Designing a minibinder against a gammaproteobacterial N-acetyltransferase

A tryptophan on a loop was the most distinctive residue of this site on the target, an N-acetyltransferase from Gammaproteobacteria. A second tryptophan lay on a helix, and several basic side chains lined the site. All structures and binding effects described here were computed from modelled interfaces, and none was measured.

Target sequence: MKQASHQRTDRTYAQLREQSRMLITEELPVRYRDSVTFDDINGRAMAQLSRWEAHPDRRVMWSWPAWASRYASIYPKRFELTIWFHSMLCSVSLGRPTWGAGKLRLDMIESSPERTPLSGNTVNLTVTAARAYARMIGASQIRIMNPINSKVRSHYESLGFTYVGGKSDYCTMDLV

Starting binder, 64 residues: MLTKKEKQKEMDKLFKEFDKEMEKLDKIADKKLDPKNKKDREYFDEEDNKIFNKYFAKFSEVMR

This is the structural model for those sequences.
């Protein structure tokens, strides 16, 4: 019974993720229409993520196989997104709604450690998809958790987020 | 510095501990909290974030 309910929820929310990806695809600048695509976290993304783990310019330490597998198992309402320029993986993100679905937290966002044609724009695309998804699930706020440094925080603020410091360490954006 | 196999063992152990901590919070929510109540959602969200940050830091240390 519990497994059947989780499967139904997983399918429903996978469809919402797909709808968010379709919406942002329709909003792409014309110059990107034939080159930029979006997907869930899948096997072809995992292959490129393994190369990111060995990259000397990688700025984060977490394991995408470990975290993506756990989120898929535990959080059927999760947000996940991969951003591609042709066959090149440019960004991966993972998040989940808070309890009661009042907010969407983005827990992990990583852009390719290599320069790509989308460098500097992947966070904006991620936030655009996350806003669409958050509205579909009834969340009223997005939180980007634990910005890794002040430069990354400033980038989020330039996109309309407000930093919450002190004991908490995240950026928020209300979705009125 | 841990080998690849030792890192996987540590990750599995940490995920079990993480799951136990989250199960304790879920039990409190089932018994005492109402998801329609703003204060209760804020309490859960704060405790959830504390547990997440604790284990995310431990996972990052294993991967160094």
């Amino acid at each position: 019974m519990k497994q059947a309910s989780h499967q139904r929820t997983d399918r429903t929310y996978a469809q919402l993720r797909e709808q968010s990806r379709m919406l942002i695809t329709e909003e792409l600048p014309v110059r990107y229409r034939d080159s930029v695509t979006f997907d869930d976290i899948n096997g072809r993304a995992m292959a490129q993520l393994s190369r990111w783990e060995a990259h000397p310019d990688r700025r984060v330490m977490w394991s995408w196989p470990a975290w993506a597998s756990r989120y898929a198992s535990i959080y059927p309402k999760r947000f996940e997104l991969t951003i591609w320029f042709h066959s090149m993986l440019c960004s991966v993100s993972l998040g989940r709604p808070t309890w009661g679905a009042g907010k969407l937290r983005l827990d992990m966002i990583e852009s390719s450690p290599e320069r790509t044609p989308l460098s500097g724009n992947t966070v904006n695309l991620t936030v655009t998809a996350a806003r669409a998804y958050a509205r579909m699930i009834g969340a009223s706020q997005i939180r980007i958790m634990n910005p890794i440094n002040s430069k990354v925080r400033s980038h989020y603020e330039s996109l309309g987020f407000t930093y919450v410091g002190g004991k908490s360490d995240y950026c928020t954006m209300d979705l009125v | 510095m841990l080998t690849k196999k030792e890192k996987q063992k540590e990750m599995d152990k940490l995920f079990k501990e993480f799951d136990k901590e989250m199960e304790k919070l879920d039990k409190i929510a089932d018994k005492k909290l109402d998801p329609k109540n703003k204060k209760d959602r804020e309490y859960f969200d704060e405790e959830d974030n504390k547990i997440f940050n604790k284990y995310f830091a431990k996972f990052s240390e294993v991967m160094r």

The binder had two helices joined by a loop. Its Ala29, Leu33, Pro35, Arg41 and Phe44 gathered around the target's loop tryptophan, Trp99, while its Phe15, Phe18, Phe52, Phe56 and Phe59 met the helical one, Trp67. Binder Asp19, Asp45 and Asp48 formed salt bridges with target Arg70, Lys103 and Arg96, respectively. Each round altered the working design, meaning the best one so far, and was compared with it.

Round 1. F15E, when placed in the working design, shifted predicted binding very unfavorably. On the binder's first helix, Phe15 had rested against target Ala66, Trp67 and Arg70. Glutamate kept only Arg70, with which it formed a salt bridge, and binder Asp45 gained a hydrogen bond to the target's Trp99 backbone. The new polar contacts apparently could not make up for the lost nonpolar cover.

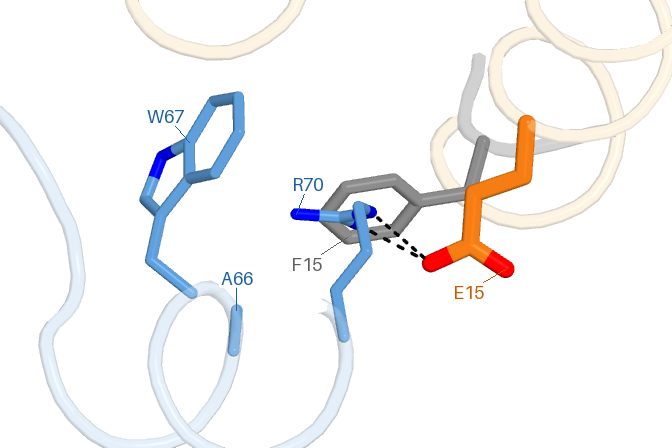
F15E beside target Ala66, Trp67 and Arg70, with the old side chain in gray, the new one in orange and target residues in blue. These views use one predicted model apiece and draw its polar contacts as dashes; the text goes by what most predictions agree on, which may be fewer bonds.

Round 2. F59W in the binder was expected to lower affinity sharply. Phe59, late in the second helix, had leaned on target Trp67, whereas the variant could not be placed reliably on the target. The larger ring may have crowded this spot, but there were no dependable contacts to confirm it.

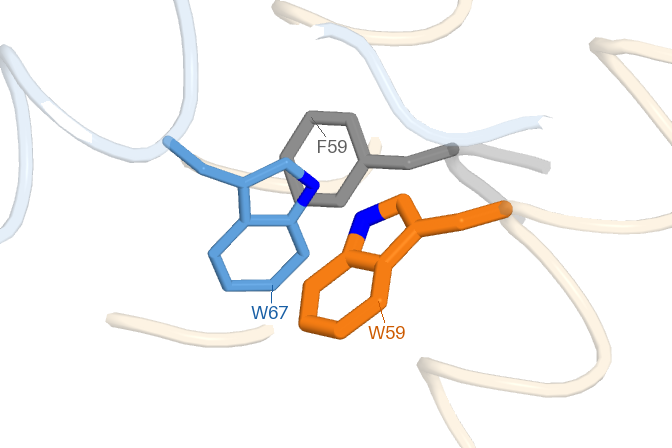
F59W with target Trp67.

Round 3. The predicted outcome of D40M for engagement of the target was a large loss. Asp40, on the second helix, had only grazed target Trp99, and methionine found no lasting partner. Binder Pro35 and Arg41 left Trp99 while Leu25 and Asp26 met it, and binder Glu42 paired with target Lys103. This suggested that a residue with little contact of its own could shape the pocket around Trp99.

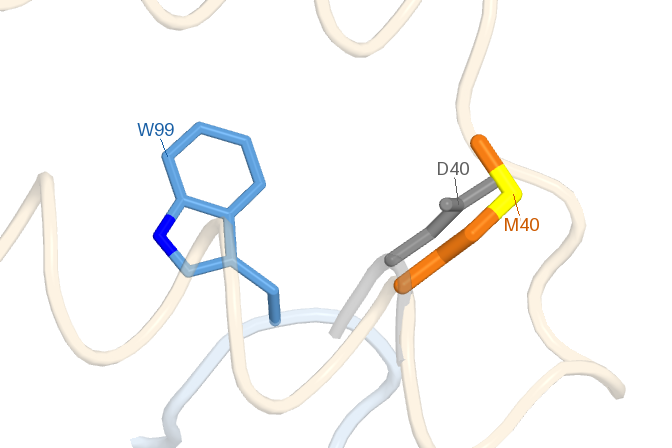
D40M with target Trp99.

Round 4. Adding D48S to the binder was predicted to make binding much weaker. Asp48, on the second helix, had formed a salt bridge with target Arg96, which a short, neutral serine could not reproduce. The variant had no trustworthy bound arrangement, so the missing charge pair remained a likely cause only.

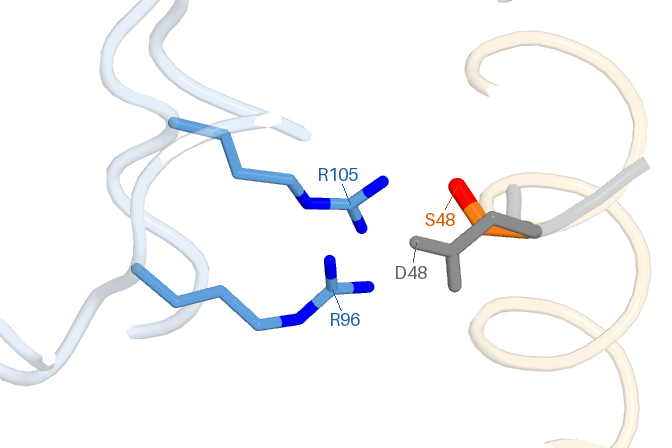
D48S with target Arg96 and Arg105.

Round 5. With F18R/F59W on the binder, computed affinity fell far below that of the working design. Both phenylalanines had touched target Trp67, and the variant's position on the target was uncertain. Since F59W had already fared badly alone, this round said little about arginine at position 18.

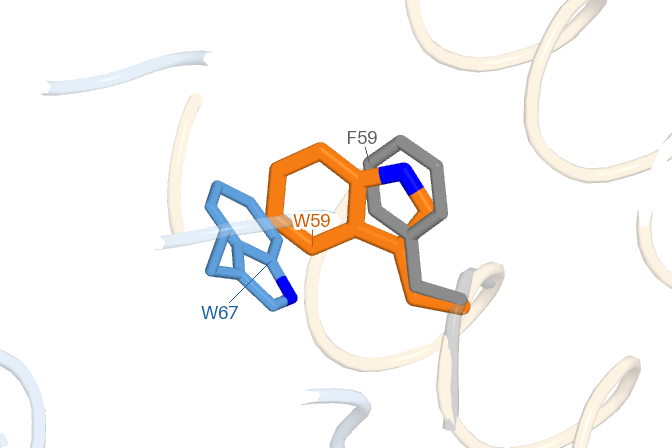
F59W from the F18R/F59W variant, laid onto the earlier design's pose, with target Trp67.

Round 6. The F18Y variant's modelled engagement with the target intensified. On the first helix, tyrosine preserved the ring's contact with target Trp67 and also lay against Arg70. An aromatic ring with a polar tip plausibly suited this border between nonpolar and charged surface. F18Y was carried forward into the working design.

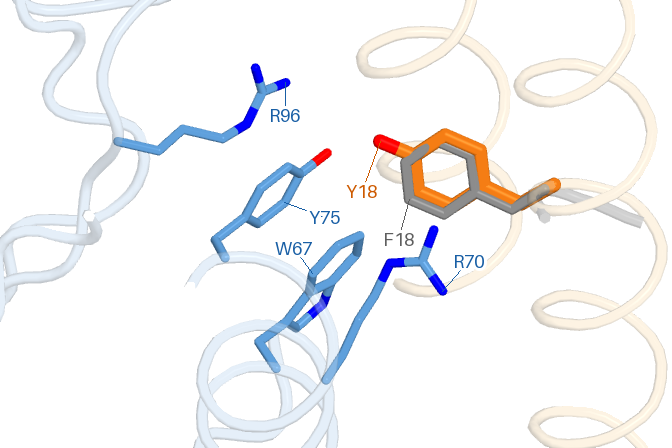
F18Y among target Trp67, Arg70, Tyr75 and Arg96.

Round 7. F56L, when placed in the working design, moved predicted binding far in the unfavorable direction. Phe56, on the second helix, had nestled among target Trp62, Trp67 and Met108, but leucine merely brushed Trp62 and Asn146. Binder Met63 also moved from target Ser63 to Met61, which binder Arg64 released. In this setting the smaller side chain seemed unable to fill the hydrophobic patch.

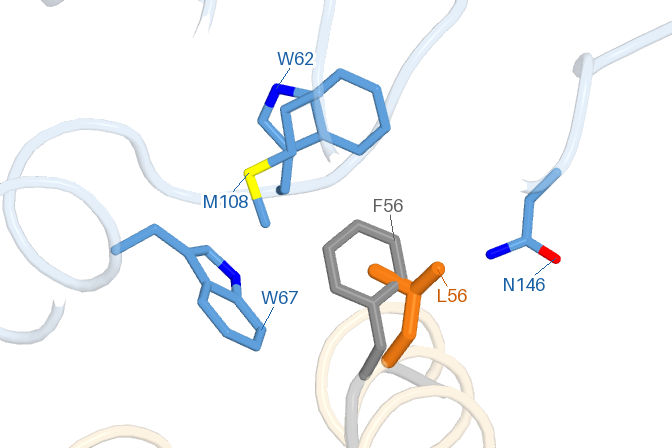
F56L with target Trp62, Trp67, Met108 and Asn146.

Round 8. F15M in the binder was expected to lower affinity for the target. Methionine retained the phenylalanine's contacts with target Ala66 and Arg70 but lost Trp67. Glutamate had lost the same contact, which suggested that reaching Trp67 was an important job of position 15.

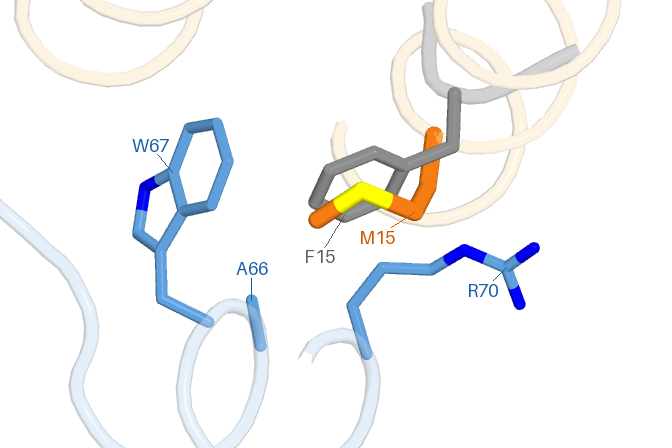
F15M with target Ala66, Trp67 and Arg70.

Round 9. For L33E/D40P, the computed outcome was a large loss of engagement. Leu33, in the binder's loop, had lain against target Trp99, with Asp40 at the fringe, and the variant gave no reliable complex. A charge beside the indole ring or a proline in the helix could each have disturbed the pocket, and their effects could not be separated.

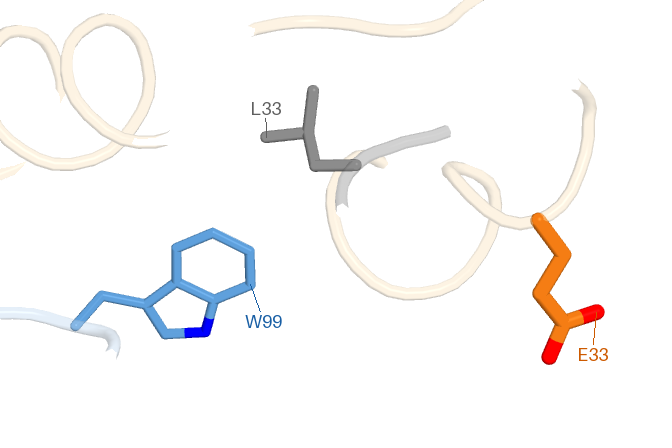
L33E from the L33E/D40P variant, laid onto the earlier design's pose, with target Trp99.

Round 10. Adding F59T to the binder was predicted to make binding tighter. Threonine only skimmed target Trp67, where phenylalanine had pressed against it, so the contacts did not explain the gain. Taken with the tryptophan of round 2, the result hinted that position 59 had limited room for a ring. F59T joined F18Y in the working design.

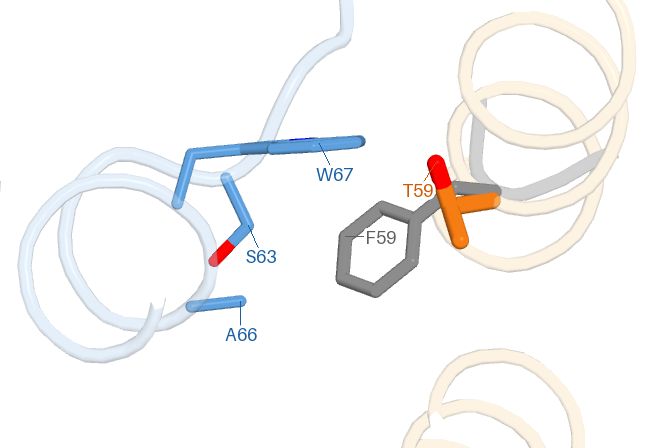
F59T with target Ser63, Ala66 and Trp67.

Round 11. With E46G/F52H on the binder's second helix, computed affinity roughly matched that of the working design. Histidine kept the contacts of Phe52 with target Trp67, Arg105 and Asp107, while glycine gave up a faint touch on Ser168. Binder Asp45 traded its salt bridge with target Lys103 for a hydrogen bond to the Trp99 backbone. Binder Thr59 settled against target Trp67, and binder Asn53 lost its hydrogen bond to target Asn146. A polar ring seemed tolerable on this partly charged surface, but the pair was not kept.

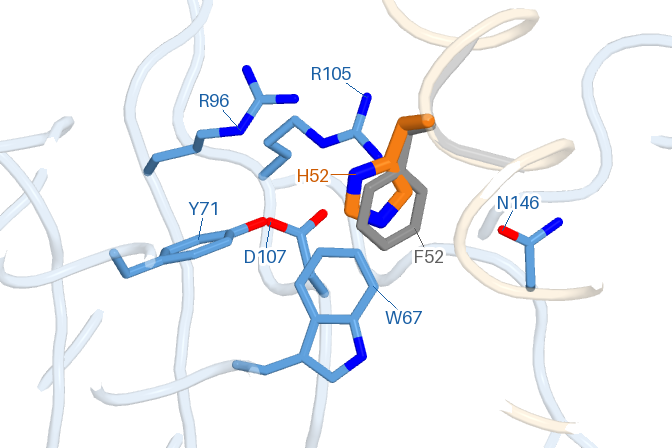
F52H with target Trp67, Tyr71, Arg96, Arg105, Asp107 and Asn146.

Round 12. The D26N/F44Y variant's modelled engagement remained about steady. Position 26, on the first helix, had no persistent target contact before or after. On the second helix, Tyr44 met target Trp99 as phenylalanine had, presumably because the ring was preserved. Binder Asp45 made the same trade as in round 11, and the working design stayed unchanged.

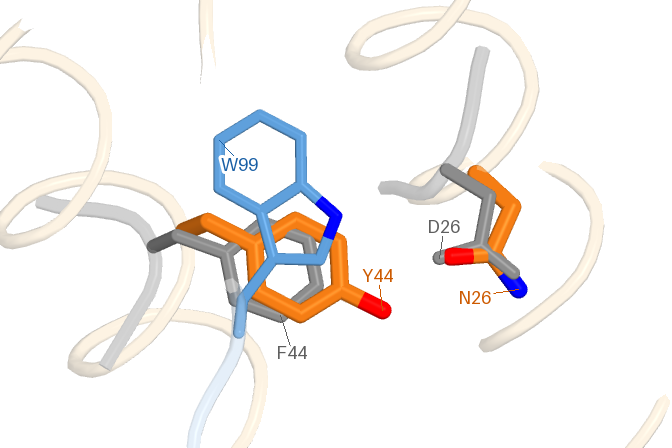
D26N/F44Y with target Trp99.

Round 13. F15M, when placed in the working design that now carried Thr59, left predicted binding about where it was. This time methionine held target Trp67 as well as Ala66 and Arg70. Binder Met11 and Asp19 gained packing against target Ala66 and Arg70, respectively, and binder Tyr18 formed a hydrogen bond to target Tyr75. The substitution was not kept, but the contrast with round 8 suggested that its cost depended on position 59.

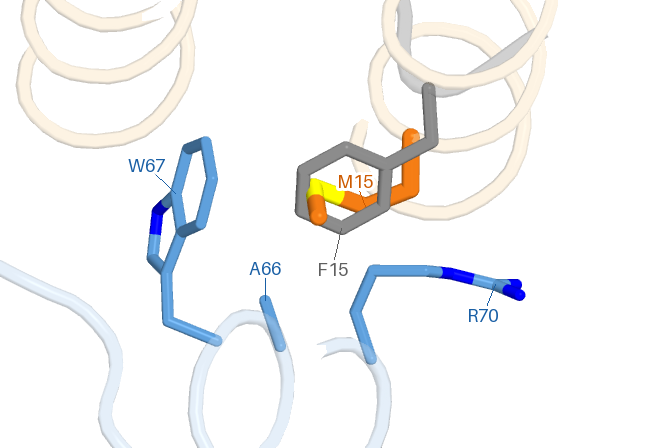
F15M beside target Ala66, Trp67 and Arg70.

Round 14. Y18D/E46S in the binder was expected to leave affinity essentially intact. Aspartate lost the tyrosine's contact with target Trp67 but stayed against Arg70 and added a salt bridge to it. Ser46 dropped the glancing contact with target Ser168, and binder Thr59 closed on Trp67. The charge pair may have offset the missing ring, although neither substitution was tested alone. Neither was carried forward.

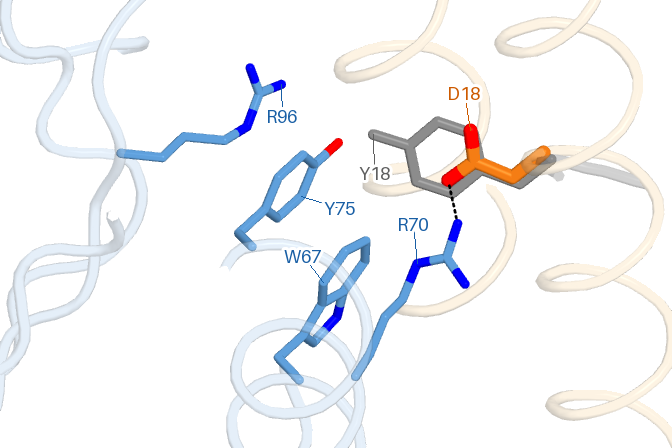
Y18D with target Trp67, Arg70, Tyr75 and Arg96.

Round 15. The predicted outcome of R41I/D45R was a severe loss of engagement. On the second helix, Arg41 had flanked target Trp99, while Asp45 had touched Thr98 and paired with Lys103. No dependable placement emerged for the variant. Reversing a charge near the target's lysine could have caused repulsion, but the isoleucine might also have contributed.

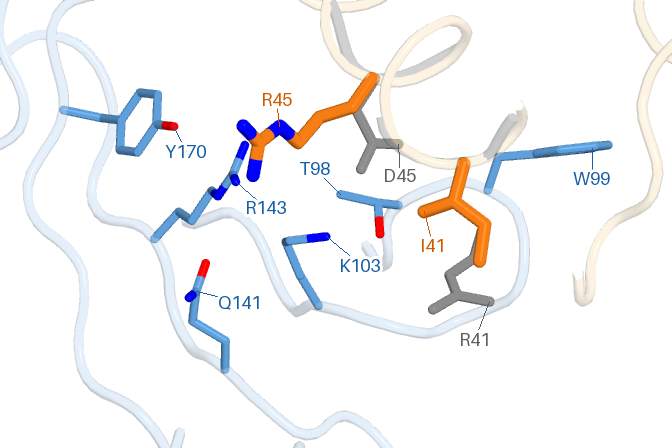
R41I/D45R, laid onto the earlier design's pose, with target Thr98, Trp99, Lys103, Gln141, Arg143 and Tyr170.

Round 16. Adding D48K to the binder was expected to make binding far weaker. Lysine put a positive charge where aspartate had paired with target Arg96, and the bound geometry became uncertain. With both a neutral and a positive replacement faring badly, the simplest inference was that position 48 needed its negative charge.

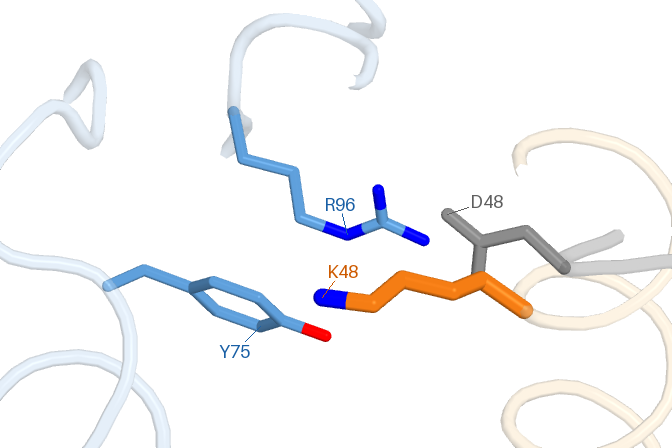
D48K with target Tyr75 and Arg96.

Round 17. With D34A on the binder, computed affinity decreased relative to the working design. Asp34, in the loop, had scarcely reached target Trp99, and alanine made no stable contact. Binder Leu33 and Arg41 both lost Trp99, while binder Tyr18 exchanged contact with target Arg70 for a hydrogen bond to Tyr75. Aspartate often steadies turns, and here it may have held the loop in shape.

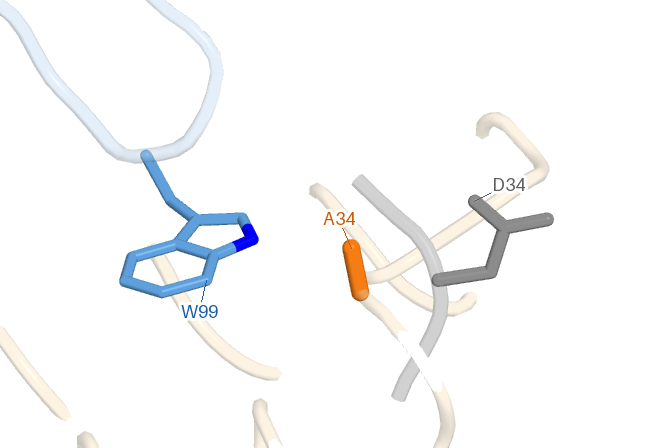
D34A with target Trp99.

Round 18. The F15M/F56L variant's engagement with the target was predicted to intensify. Like the rings they replaced, Met15 covered target Ala66, Trp67 and Arg70, and Leu56 reached Trp62, Trp67 and Met108. Binder Met11 gained target Ser63 and Ala66, and binder Tyr18 hydrogen-bonded to target Tyr75. Binder Asp45 and Phe52 let go of target Lys103 and Arg105, respectively. F15M alone had been neutral in this design, and F56L had been very costly alongside Phe15 and Phe59, so leucine's value apparently depended on the other side chains around Trp67. Both substitutions entered the working design.

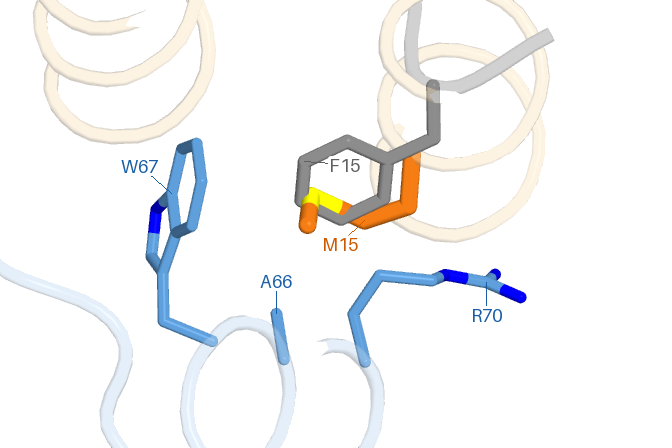
F15M from the F15M/F56L variant, with target Ala66, Trp67 and Arg70.

Round 19. M11W, when placed in the working design, shifted predicted binding unfavorably. On the first helix, tryptophan kept the methionine's contacts with target Ser63 and Ala66, added Pro65 and formed a hydrogen bond to Ser63. Binder Glu46 also gained a hydrogen bond to target Ser168. However, binder Asp19 and Leu56 lost their packing against target Arg70 and Met108, respectively. The bulky ring may have gained local contact at the expense of the wider fit.

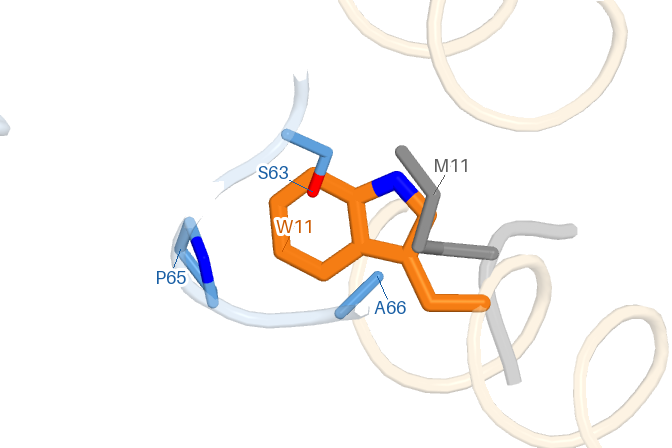
M11W with target Ser63, Pro65 and Ala66.

The best design overall came from round 18. It carried F15M/F18Y/F56L/F59T and was predicted to bind far better than the starting binder, with a confidently modelled interface.

Final sequence: MLTKKEKQKEMDKLMKEYDKEMEKLDKIADKKLDPKNKKDREYFDEEDNKIFNKYLAKTSEVMR

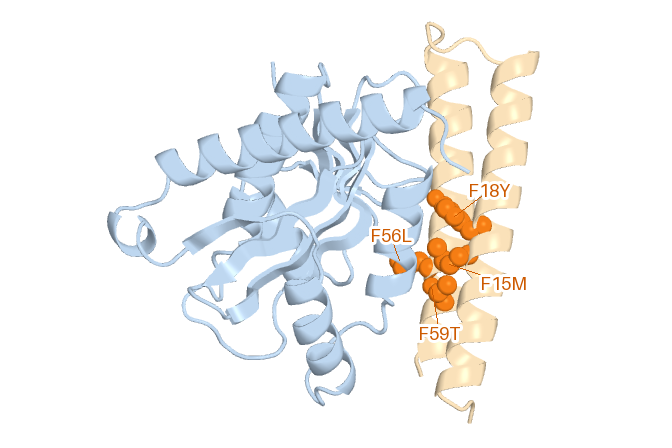
The whole final complex, with the target in pale blue, the binder in pale orange and the side chains that differ from the start as orange spheres.

Around target Trp67, the predictions favored side chains that fitted together over a cluster made only of large rings. The preferred binder combined nonpolar Met15 and Leu56 with aromatic Phe52, a small Thr59 that hydrogen-bonded to Trp67, and a Tyr18 that hydrogen-bonded to target Tyr75 and Arg96. Met15 and Leu56 were favored only together and with Thr59 present. Aspartate at 18 and histidine at 52 were tolerated within double substitutions.

Around target Trp99, the predictions favored an intact pocket of binder Ala29, Leu33, Pro35, Arg41 and an aromatic ring at 44, with Asp34 and Asp40 left in place despite their slight contact. The target's basic residues were best met by acids, most clearly binder Asp48 opposite Arg96. In the final model, binder Asp19 and Asp45 also paired with target Arg70 and Arg143, and binder Asn49 and Asn53 hydrogen-bonded to target Asn146.

The predictions disfavored tryptophan at binder position 11 or 59, glutamate at 15, loss of the acid at 48, and the pairs L33E/D40P and R41I/D45R. Overall, they favored a binder that enclosed both tryptophans without crowding them and offered negative charge to the arginines nearby.